The target is an inhibitor I9 domain-containing protein from Capnocytophaga.

Target sequence: MNKFFLISIGLMLFSCKTLQKKVEQRDTDTLILLYEAATPTASLKKEFAKYGAEILYEYKNINGFAIRIPKEKSLEQAKTHFSKVKGVLSVEKDEKVEINQ

Starting nanobody, numbered sequentially along the chain: QVQLVESGGGLVQAGGSLRLSCAASGFTLSAYINGWYRQAPGKQRELVAAITSKNNTNYADFVEGRFTISRGNAKNTVYLQMNSLSVEDTAVYYCATIRLGPRKPLLVYWGQGTQVTVSS

Here is the predicted structure of the unmutated complex.
């Protein structure tokens, strides 16, 4: 069952298309990064490029990015690296939503 | 229904304190990233503080140690303790919950906001 129950509630008016994913599985190679509003995003994008990280999404309304880490690099090391970048407030792994309860 | 409701805002003199609350219903807060954002008139909304599902906390530089984010899992509520308030802290404060959706754009749920006004 989808752990995001609110999505299932919308199913009454909502097609199966929500489950058509094409956004591939990413809990092993993706980081969610939140930054201070004053941070120039161009500087963050340069840091991502220098590291070899791919920007999957930019969420300006929450000051955030989802980035994919190269397969040859450790996700934990990347998390530590980006946590030290000036203007970065939070770096979290993109993990599957776990057990409710 | 997913809902976030902020409370605890109000008028306070400079140097004073307020404790904001954000009560969640329809989902479990501790499974996600929870954040406080603020928006002053004529300014863009900015992240103030965040707490992760692992209880790691982070603060914007302008907080300067004056605010503390925390989460009460039994009450499904995230808090922002704000001390040593100054006029520059005047803003509407918003609670947000940030999660991945099943189709992987990031989903963000917002509260309606609570006004904080600091008088000098």
């Amino acid at each position: 069952m989808n752990k995001f129950f609110l999505i299932s509630i919308g199913l009454m008016l909502f097609s199966c298309k929500t489950l058509q994913k094409k956004v591939e599985q990413r809990d092993t190679d993706t980081l969610i990064l939140l930054y201070e509003a004053a941070t120039p995003t161009a500087s963050l994008k340069k840091e991502f490029a220098k590291y070899g990280a791919e920007i999957l999404y930019e969420y300006k309304n929450i000051n955030g990015f989802a980035i994919r880490i190269p397969k040859e690099k450790s996700l934990e090391q990347a998390k530590t690296h980006f946590s030290k970048v000036k203007g970065v407030l939070s770096v979290e792994k993109d993990e599957k939503v776990e057990i409710n309860q | 229904q997913v809902q976030l409701v902020e409370s605890g805002g109000g008028l306070v003199q400079a140097g004073g304190s307020l404790r904001l609350s954000c009560a969640a219903s329809g989902f479990t807060l501790s499974a996600y990233i929870n954040g406080w954002y603020r928006q002053a008139p004529g300014k863009q909304r900015e992240l103030v503080a965040a707490i992760t599902s692992k209880n790691n906390t982070n603060y914007a530089d302008f907080v300067e140690g004056r605010f503390t984010i925390s989460r009460g899992n039994a009450k499904n509520t995230v808090y922002l303790q704000m001390n040593s308030l100054s006029v520059e802290d005047t803003a509407v404060y918003y609670c947000a919950t940030i999660r991945l959706g099943p189709r992987k754009p990031l989903l963000v749920y917002w509260g309606q906001g609570t006004q904080v006004t600091v008088s000098s």

Nothing here was made or tested; all structures and binding effects are predictions.

Predicted affinity following the nanobody mutations T52→Y, R99→Y, L100→E and K104→H turns out lower. In the starting design, T52 in CDR2 rests against target E92, while in CDR3, L100 contacts target I32 and D94 and K104 hydrogen-bonds to target T30. The variant has no reliable pose to show what changes, and the starting design remains the current lead.

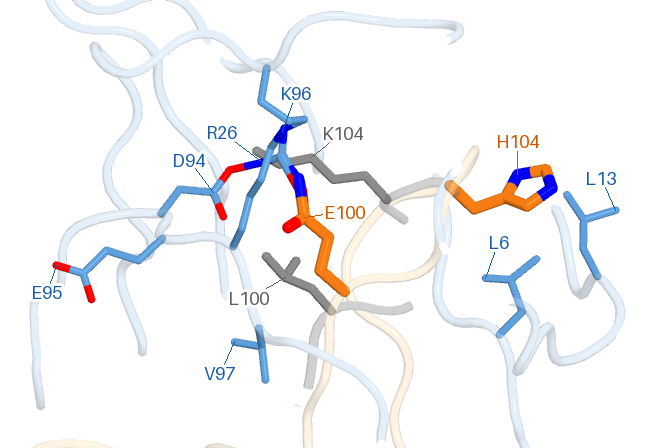
L100→E and K104→H with target D94, E95 and K96; old side chains are gray, new ones orange and target residues blue. Throughout, dashed lines are the polar contacts of just the one model drawn; the discussion ignores those that don't recur across predictions.

When Y32→F, N58→W and L107→D are introduced, the modelled complex is weaker. Of the original residues, only N58 in CDR2 has steady contacts, lying against target L89 and S90 and hydrogen-bonding to the L89 backbone. Tryptophan may be too bulky there, but the variant cannot be placed with confidence.

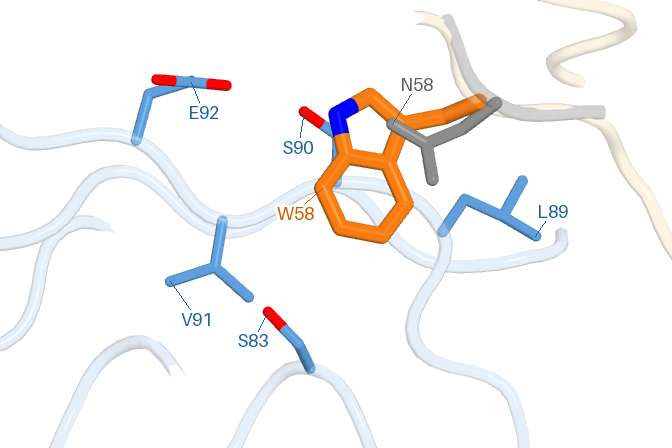
N58→W with target L89, S90 and E92.

With L100→F, P102→G and R103→G in CDR3, predicted binding improves greatly. F100 keeps leucine's contacts with target I32 and D94. The pose shifts, and the backbones of G101, G102 and G103 gain hydrogen bonds to target D94, while framework A60 meets target E36. The old proline and arginine hardly engaged the target, and flexible glycines plausibly let the loop turn its backbone NH groups toward the aspartate. This variant becomes the current lead.

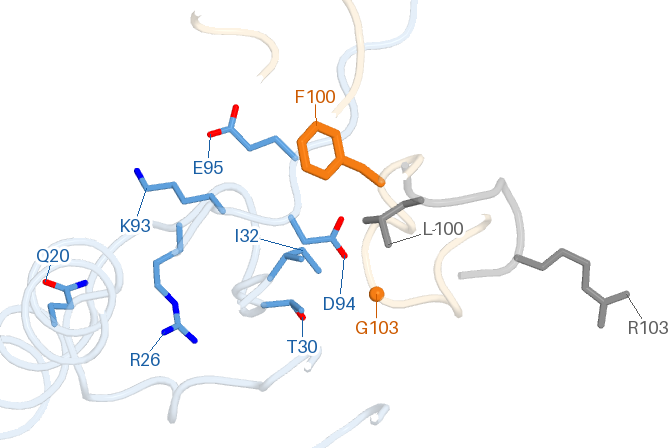
L100→F and R103→G with target I32 and D94.

As a result of A31→S, F100→Y, G101→D and V108→L, computed affinity decreases sharply. In the current lead, G101 bonds to target D94 and V108 sits against target I62. An aspartate at 101 could repel D94, though without a dependable pose that is conjecture.

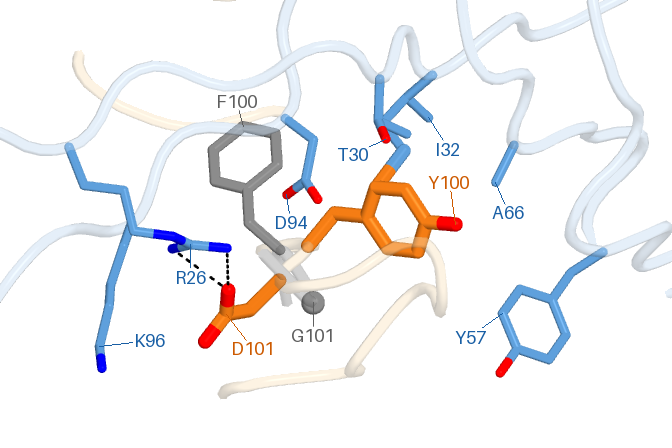
F100→Y and G101→D with target I32 and D94.

The combination of K54→F, N58→S, R99→T and L106→Y hurts predicted binding. F54 gains contact with target E92 and E95, S58 keeps the bond to target L89, and Y106 adds contact with target A66 and a hydrogen bond to D94. Elsewhere, however, the nanobody's L47 loses its backbone bond to target N63, and its A60 and P105 leave target E36 and Y57. Those losses may outweigh the local gains.

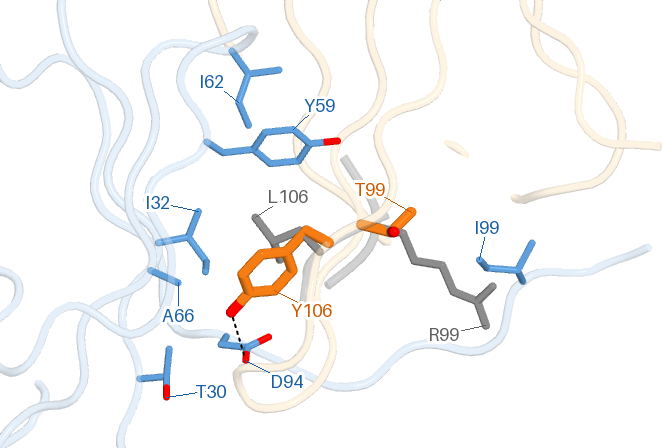
L106→Y and R99→T with target Y59, A66, D94 and I99.

The nanobody carrying I33→P, N58→Y, G102→T and L106→S is predicted to bind far less well than the current lead. No trustworthy pose emerges. All the replaced residues had interface roles, including I33 against target E92 and L106 against target I32 and Y59, a hydrophobic patch that small, polar serine would probably cover poorly.

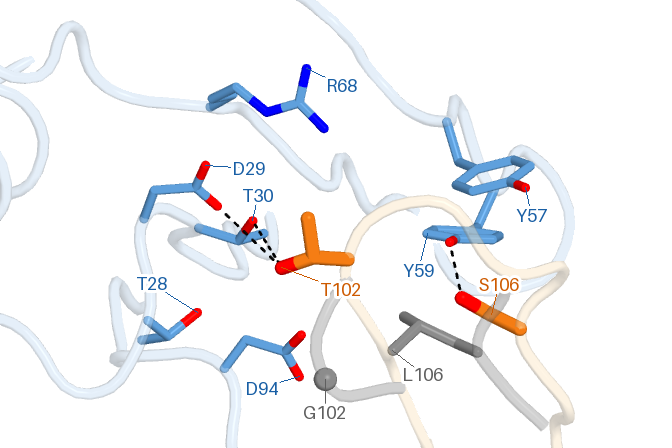
L106→S and G102→T with target Y59 and D94.

Expected affinity after G103→A, P105→A and L106→M turns out much lower. A103 loses the backbone bond to target D94, A105 gives up proline's contact with target Y57, and M106 keeps touching target Y59 but loses both the backbone bond to it and the contact with target I32. Modest substitutions together appear to loosen this stretch of CDR3.

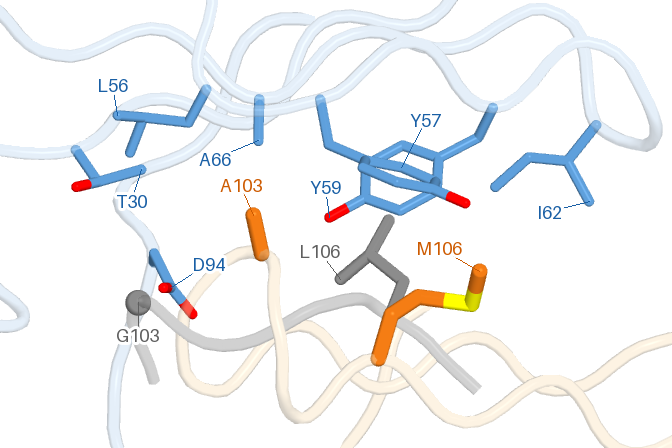
L106→M and G103→A with target Y57, Y59 and D94.

When the nanobody receives Y59→A, F100→D and G102→I, the modelled complex is about as tight as before. D100 leaves target I32 for E95 and sits near the like-charged D94. I102 contacts target K96, and positions 102 and 103 lose their bonds to target D94. Meanwhile, I33 reaches target I32 and S53 hydrogen-bonds to target E92, which may compensate. The current lead stays.

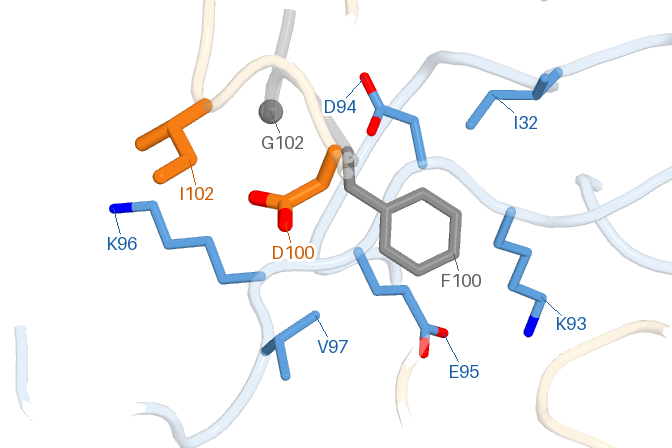
F100→D and G102→I with target D94, E95 and K96.

With F100→N, K104→R and L106→P, predicted binding deteriorates. N100 hydrogen-bonds to the target backbone at K93 and E95 but no longer covers I32. R104 only grazes target D94, and P106 retains leucine's contacts. The new polar bonds may not repay the lost hydrophobic contact, though proline could carry its own cost.

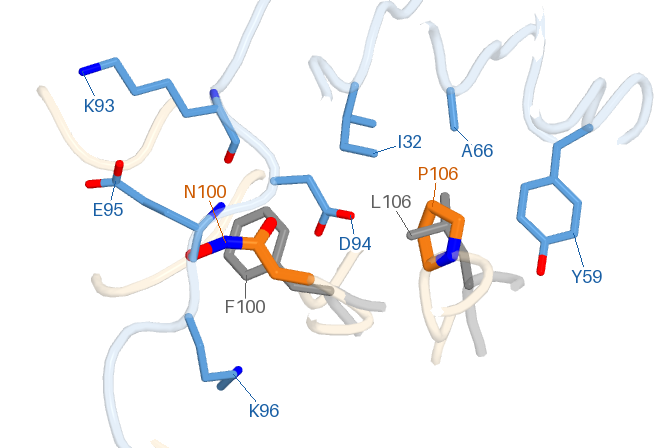
F100→N and L106→P with target I32, Y59, K93 and E95.

As a result of A31→W, G102→Q, P105→D and L106→V, computed affinity drops steeply. W31 in CDR1 settles against target V97 and Q102 against target K96, but D105 leaves target Y57 and the shorter V106 loses target I32. CDR3 also sheds backbone bonds to target D94 and Y59, which the new contacts apparently cannot replace.

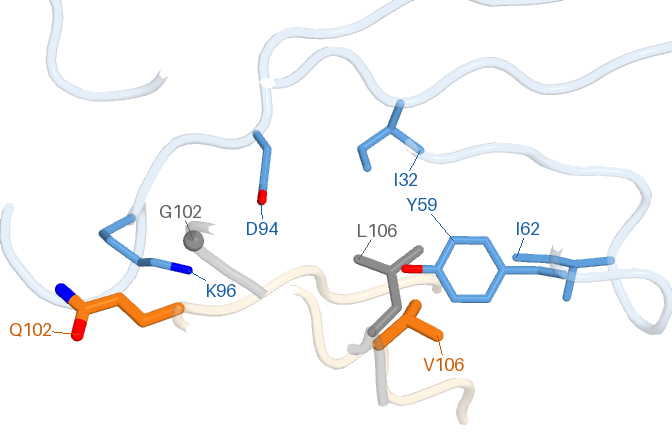
L106→V and G102→Q with target I32, Y59, D94 and K96.

Combining G103→F, L106→S and V108→M badly hurts predicted binding. These mutations alter the backbone that bonds to target D94, the leucine on target I32 and Y59, and the valine on target I62. The resulting pose is too uncertain to say which matters most.

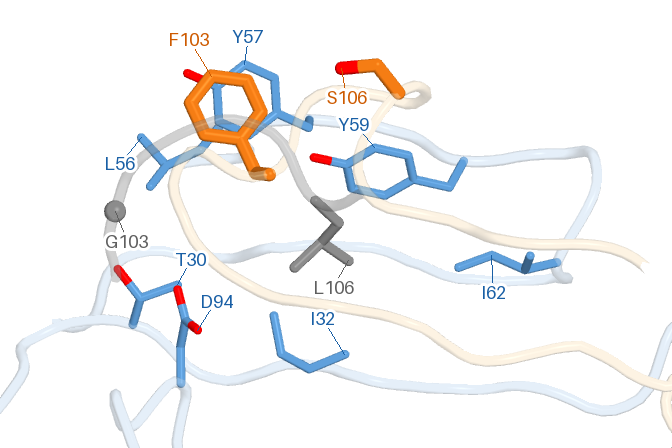
G103→F and L106→S laid onto the earlier design's pose, with target I32, Y59 and D94.

The variant carrying F100→H, G101→K and L106→I underperforms the current lead in modelled binding. K101 and I106 preserve the backbone bonds to target D94 and Y59, respectively, but neither H100 nor I106 reaches target I32. Uncovering that hydrophobic side chain is a plausible cost.

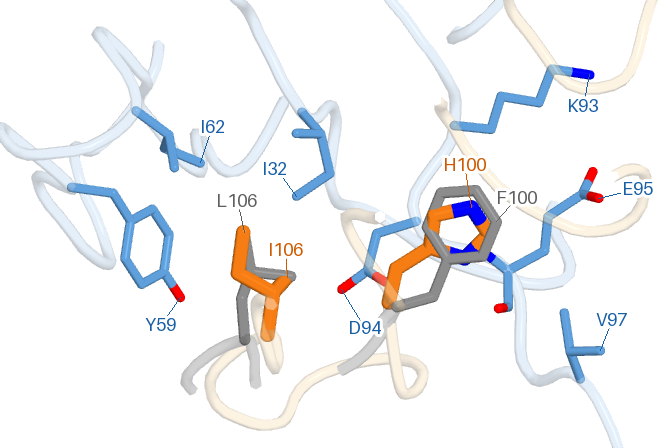
F100→H and L106→I with target I32, Y59 and D94.

Predicted affinity following K104→G alone turns out higher. The lysine only brushed target Y57 and Y59, and glycine only brushes target Y57 and D94, so the contacts don't explain the gain. Perhaps the loop bends more comfortably without the side chain. The mutation is carried into the current lead.

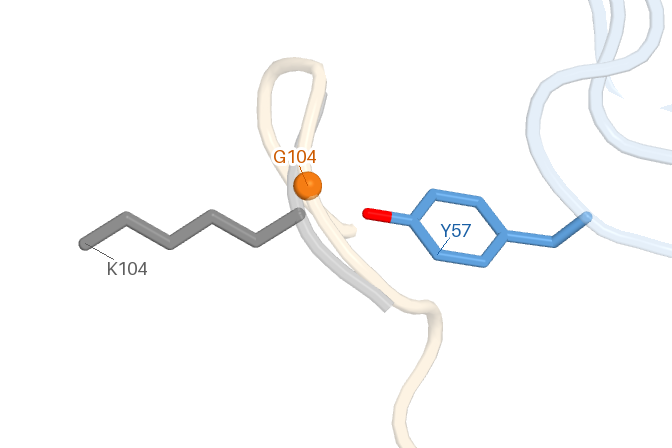
K104→G with target Y57.

When L106→P is introduced by itself, the modelled complex is much weaker. Proline still touches target Y59, but the backbone bond to it and the contact with target I32 disappear. A new contact between the nanobody's R99 and target I99 does not rescue it. Proline has a shorter reach and a constrained backbone with no NH, which may be why it suits this position less well than leucine.

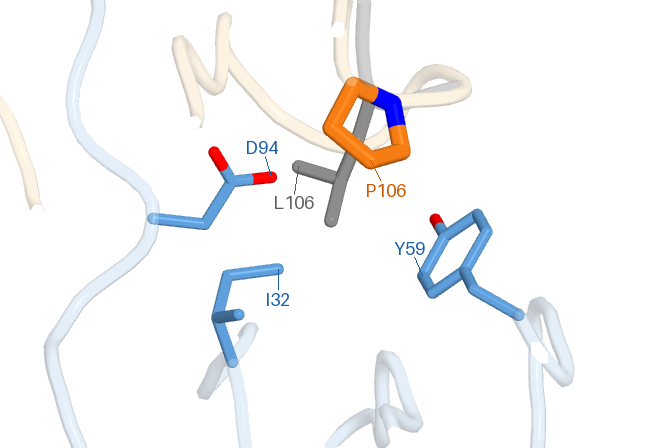
L106→P with target I32 and Y59.

With G101→V, G103→E, G104→R and P105→N, expected binding deteriorates severely. Positions 101 to 103 lose their backbone bonds to target D94, N105 leaves target Y57, and L106 loses its bond to target Y59. R104 does contact target L56 and Y57 and bond to D94, but it brings positive charge near target R68. Crowding the glycine run with side chains seems to disturb its fit.

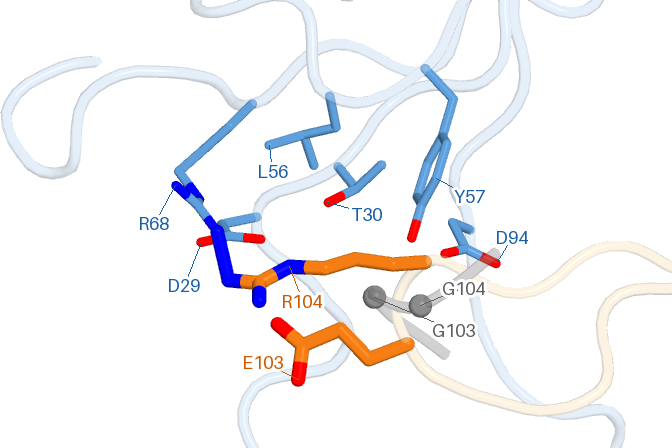
G104→R and G103→E with target L56, Y57, R68 and D94.

As a result of T52→H, N58→E, F100→W and V108→L, computed affinity decreases greatly. Each mutation enlarges a residue already touching the target, at E92, L89, I32 and I62, respectively. Crowding is possible, but there is no reliable pose to confirm it.

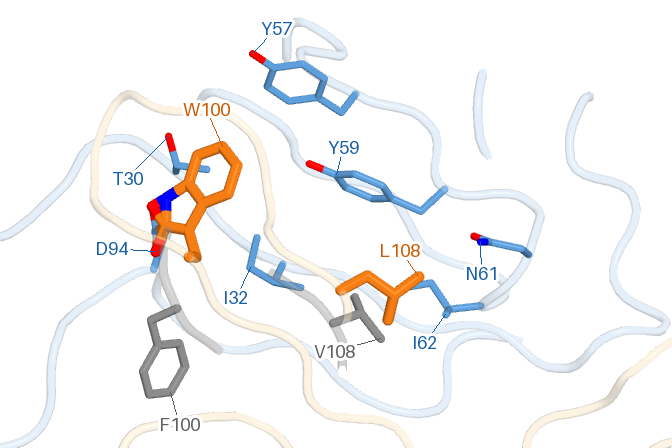
F100→W and V108→L with target I32, I62 and D94.

Together, Y32→K, I33→V, G104→D and V108→A do heavy damage to predicted binding. They shorten the side chains resting on target I32 and I62 and put an acid at a position near target D94. Any of these might contribute, as the variant's placement is unresolved.

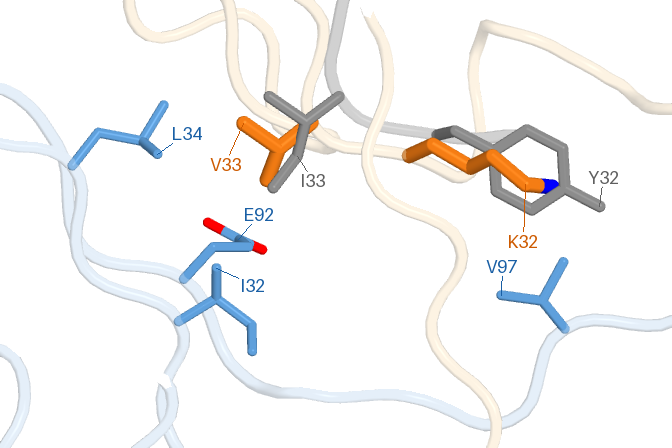
I33→V and Y32→K with target I32, E92 and V97.

The nanobody carrying T28→I, A31→N, I33→L and G101→L outperforms the current lead in predicted binding. In CDR1, I28 and N31 make little or no contact, while L33 trades target I32 and E92 for the hydrophobic L34. L101 loses its backbone bond to target D94, but G104 gains one to target Y59, and F100 moves from target E95 to E92 and K93. The benefit may come from this overall resettling, with no single mutation isolated. All are carried forward.

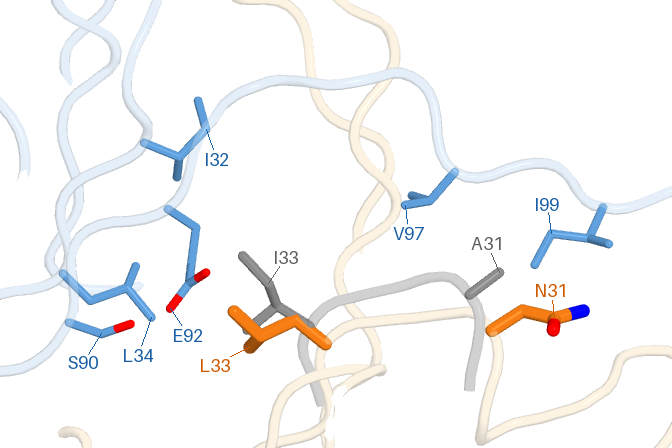
I33→L and A31→N with target I32, L34, E92 and V97.

Computed affinity following Y32→M, N58→M and F100→W turns out far lower. M32 still contacts target V97, and M58 target L89 and S90. W100 stays on target I32 and adds a hydrogen bond to the K93 backbone, yet G102 loses its bond to target D94, and G104 its bonds to target Y59 and D94. The larger ring may displace the neighboring glycines.

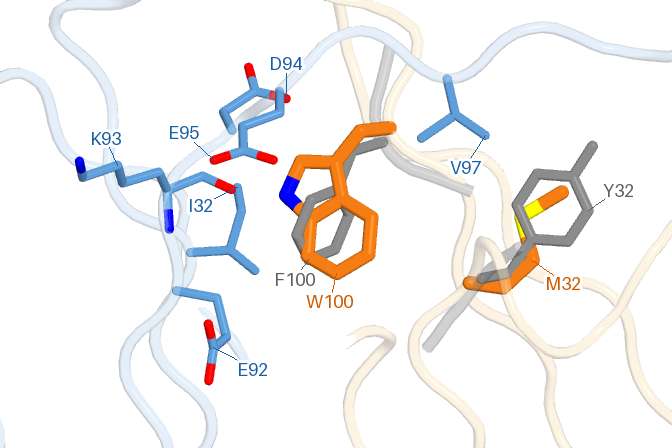
F100→W and Y32→M with target I32, K93, D94 and V97.

The best design overall carries T28→I, A31→N, I33→L, L100→F, G101→L, P102→G, R103→G and K104→G. Its interface is modelled with confidence, and it is predicted to bind far better than the start.

Final sequence: QVQLVESGGGLVQAGGSLRLSCAASGFILSNYLNGWYRQAPGKQRELVAAITSKNNTNYADFVEGRFTISRGNAKNTVYLQMNSLSVEDTAVYYCATIRFLGGGPLLVYWGQGTQVTVSS

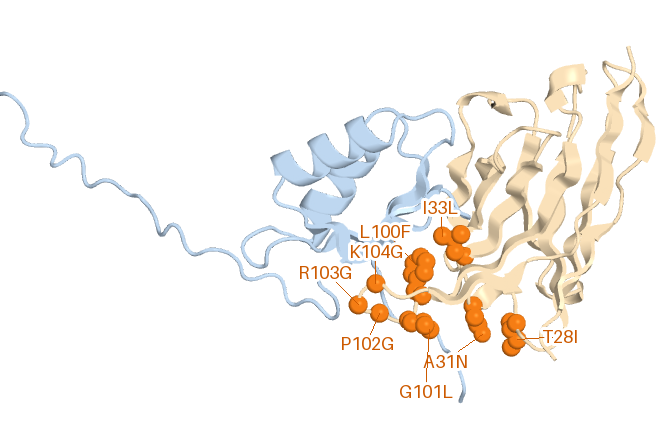
The final complex, with the target pale blue, the nanobody pale orange and side chains that differ from the start as orange spheres.

For this target, the predictions favor a CDR3 that offers backbone hydrogen bonds between hydrophobic anchors. Glycines at 102 to 104 present their backbone to target D94 and Y59, P105 lies against target Y57, and F100 and L106 cover target I32. Glycine at 104 and leucine at 106 have the most direct support, from single mutations. Positions 100 to 102 have some latitude: the best design has leucine at 101, and a variant with D100 and I102 holds level.

Around that loop, the predictions favor hydrophobic or aromatic side chains on the target's nonpolar residues: the nanobody's L33 and L47 on target L34, and its Y37, I98, V108 and W110 on target I62. In CDR2, compact polar T52 and N58 fit against target E92, L89 and S90.

The changes to avoid are replacing L106 and adding side chains back at 103 or 104. Replacing N58 or V108, or enlarging F100, also looks unfavorable, though those mutations appear only in combinations. Extra side-chain contacts seldom improve predicted binding when they come at the expense of the CDR3 backbone's hydrogen bonds.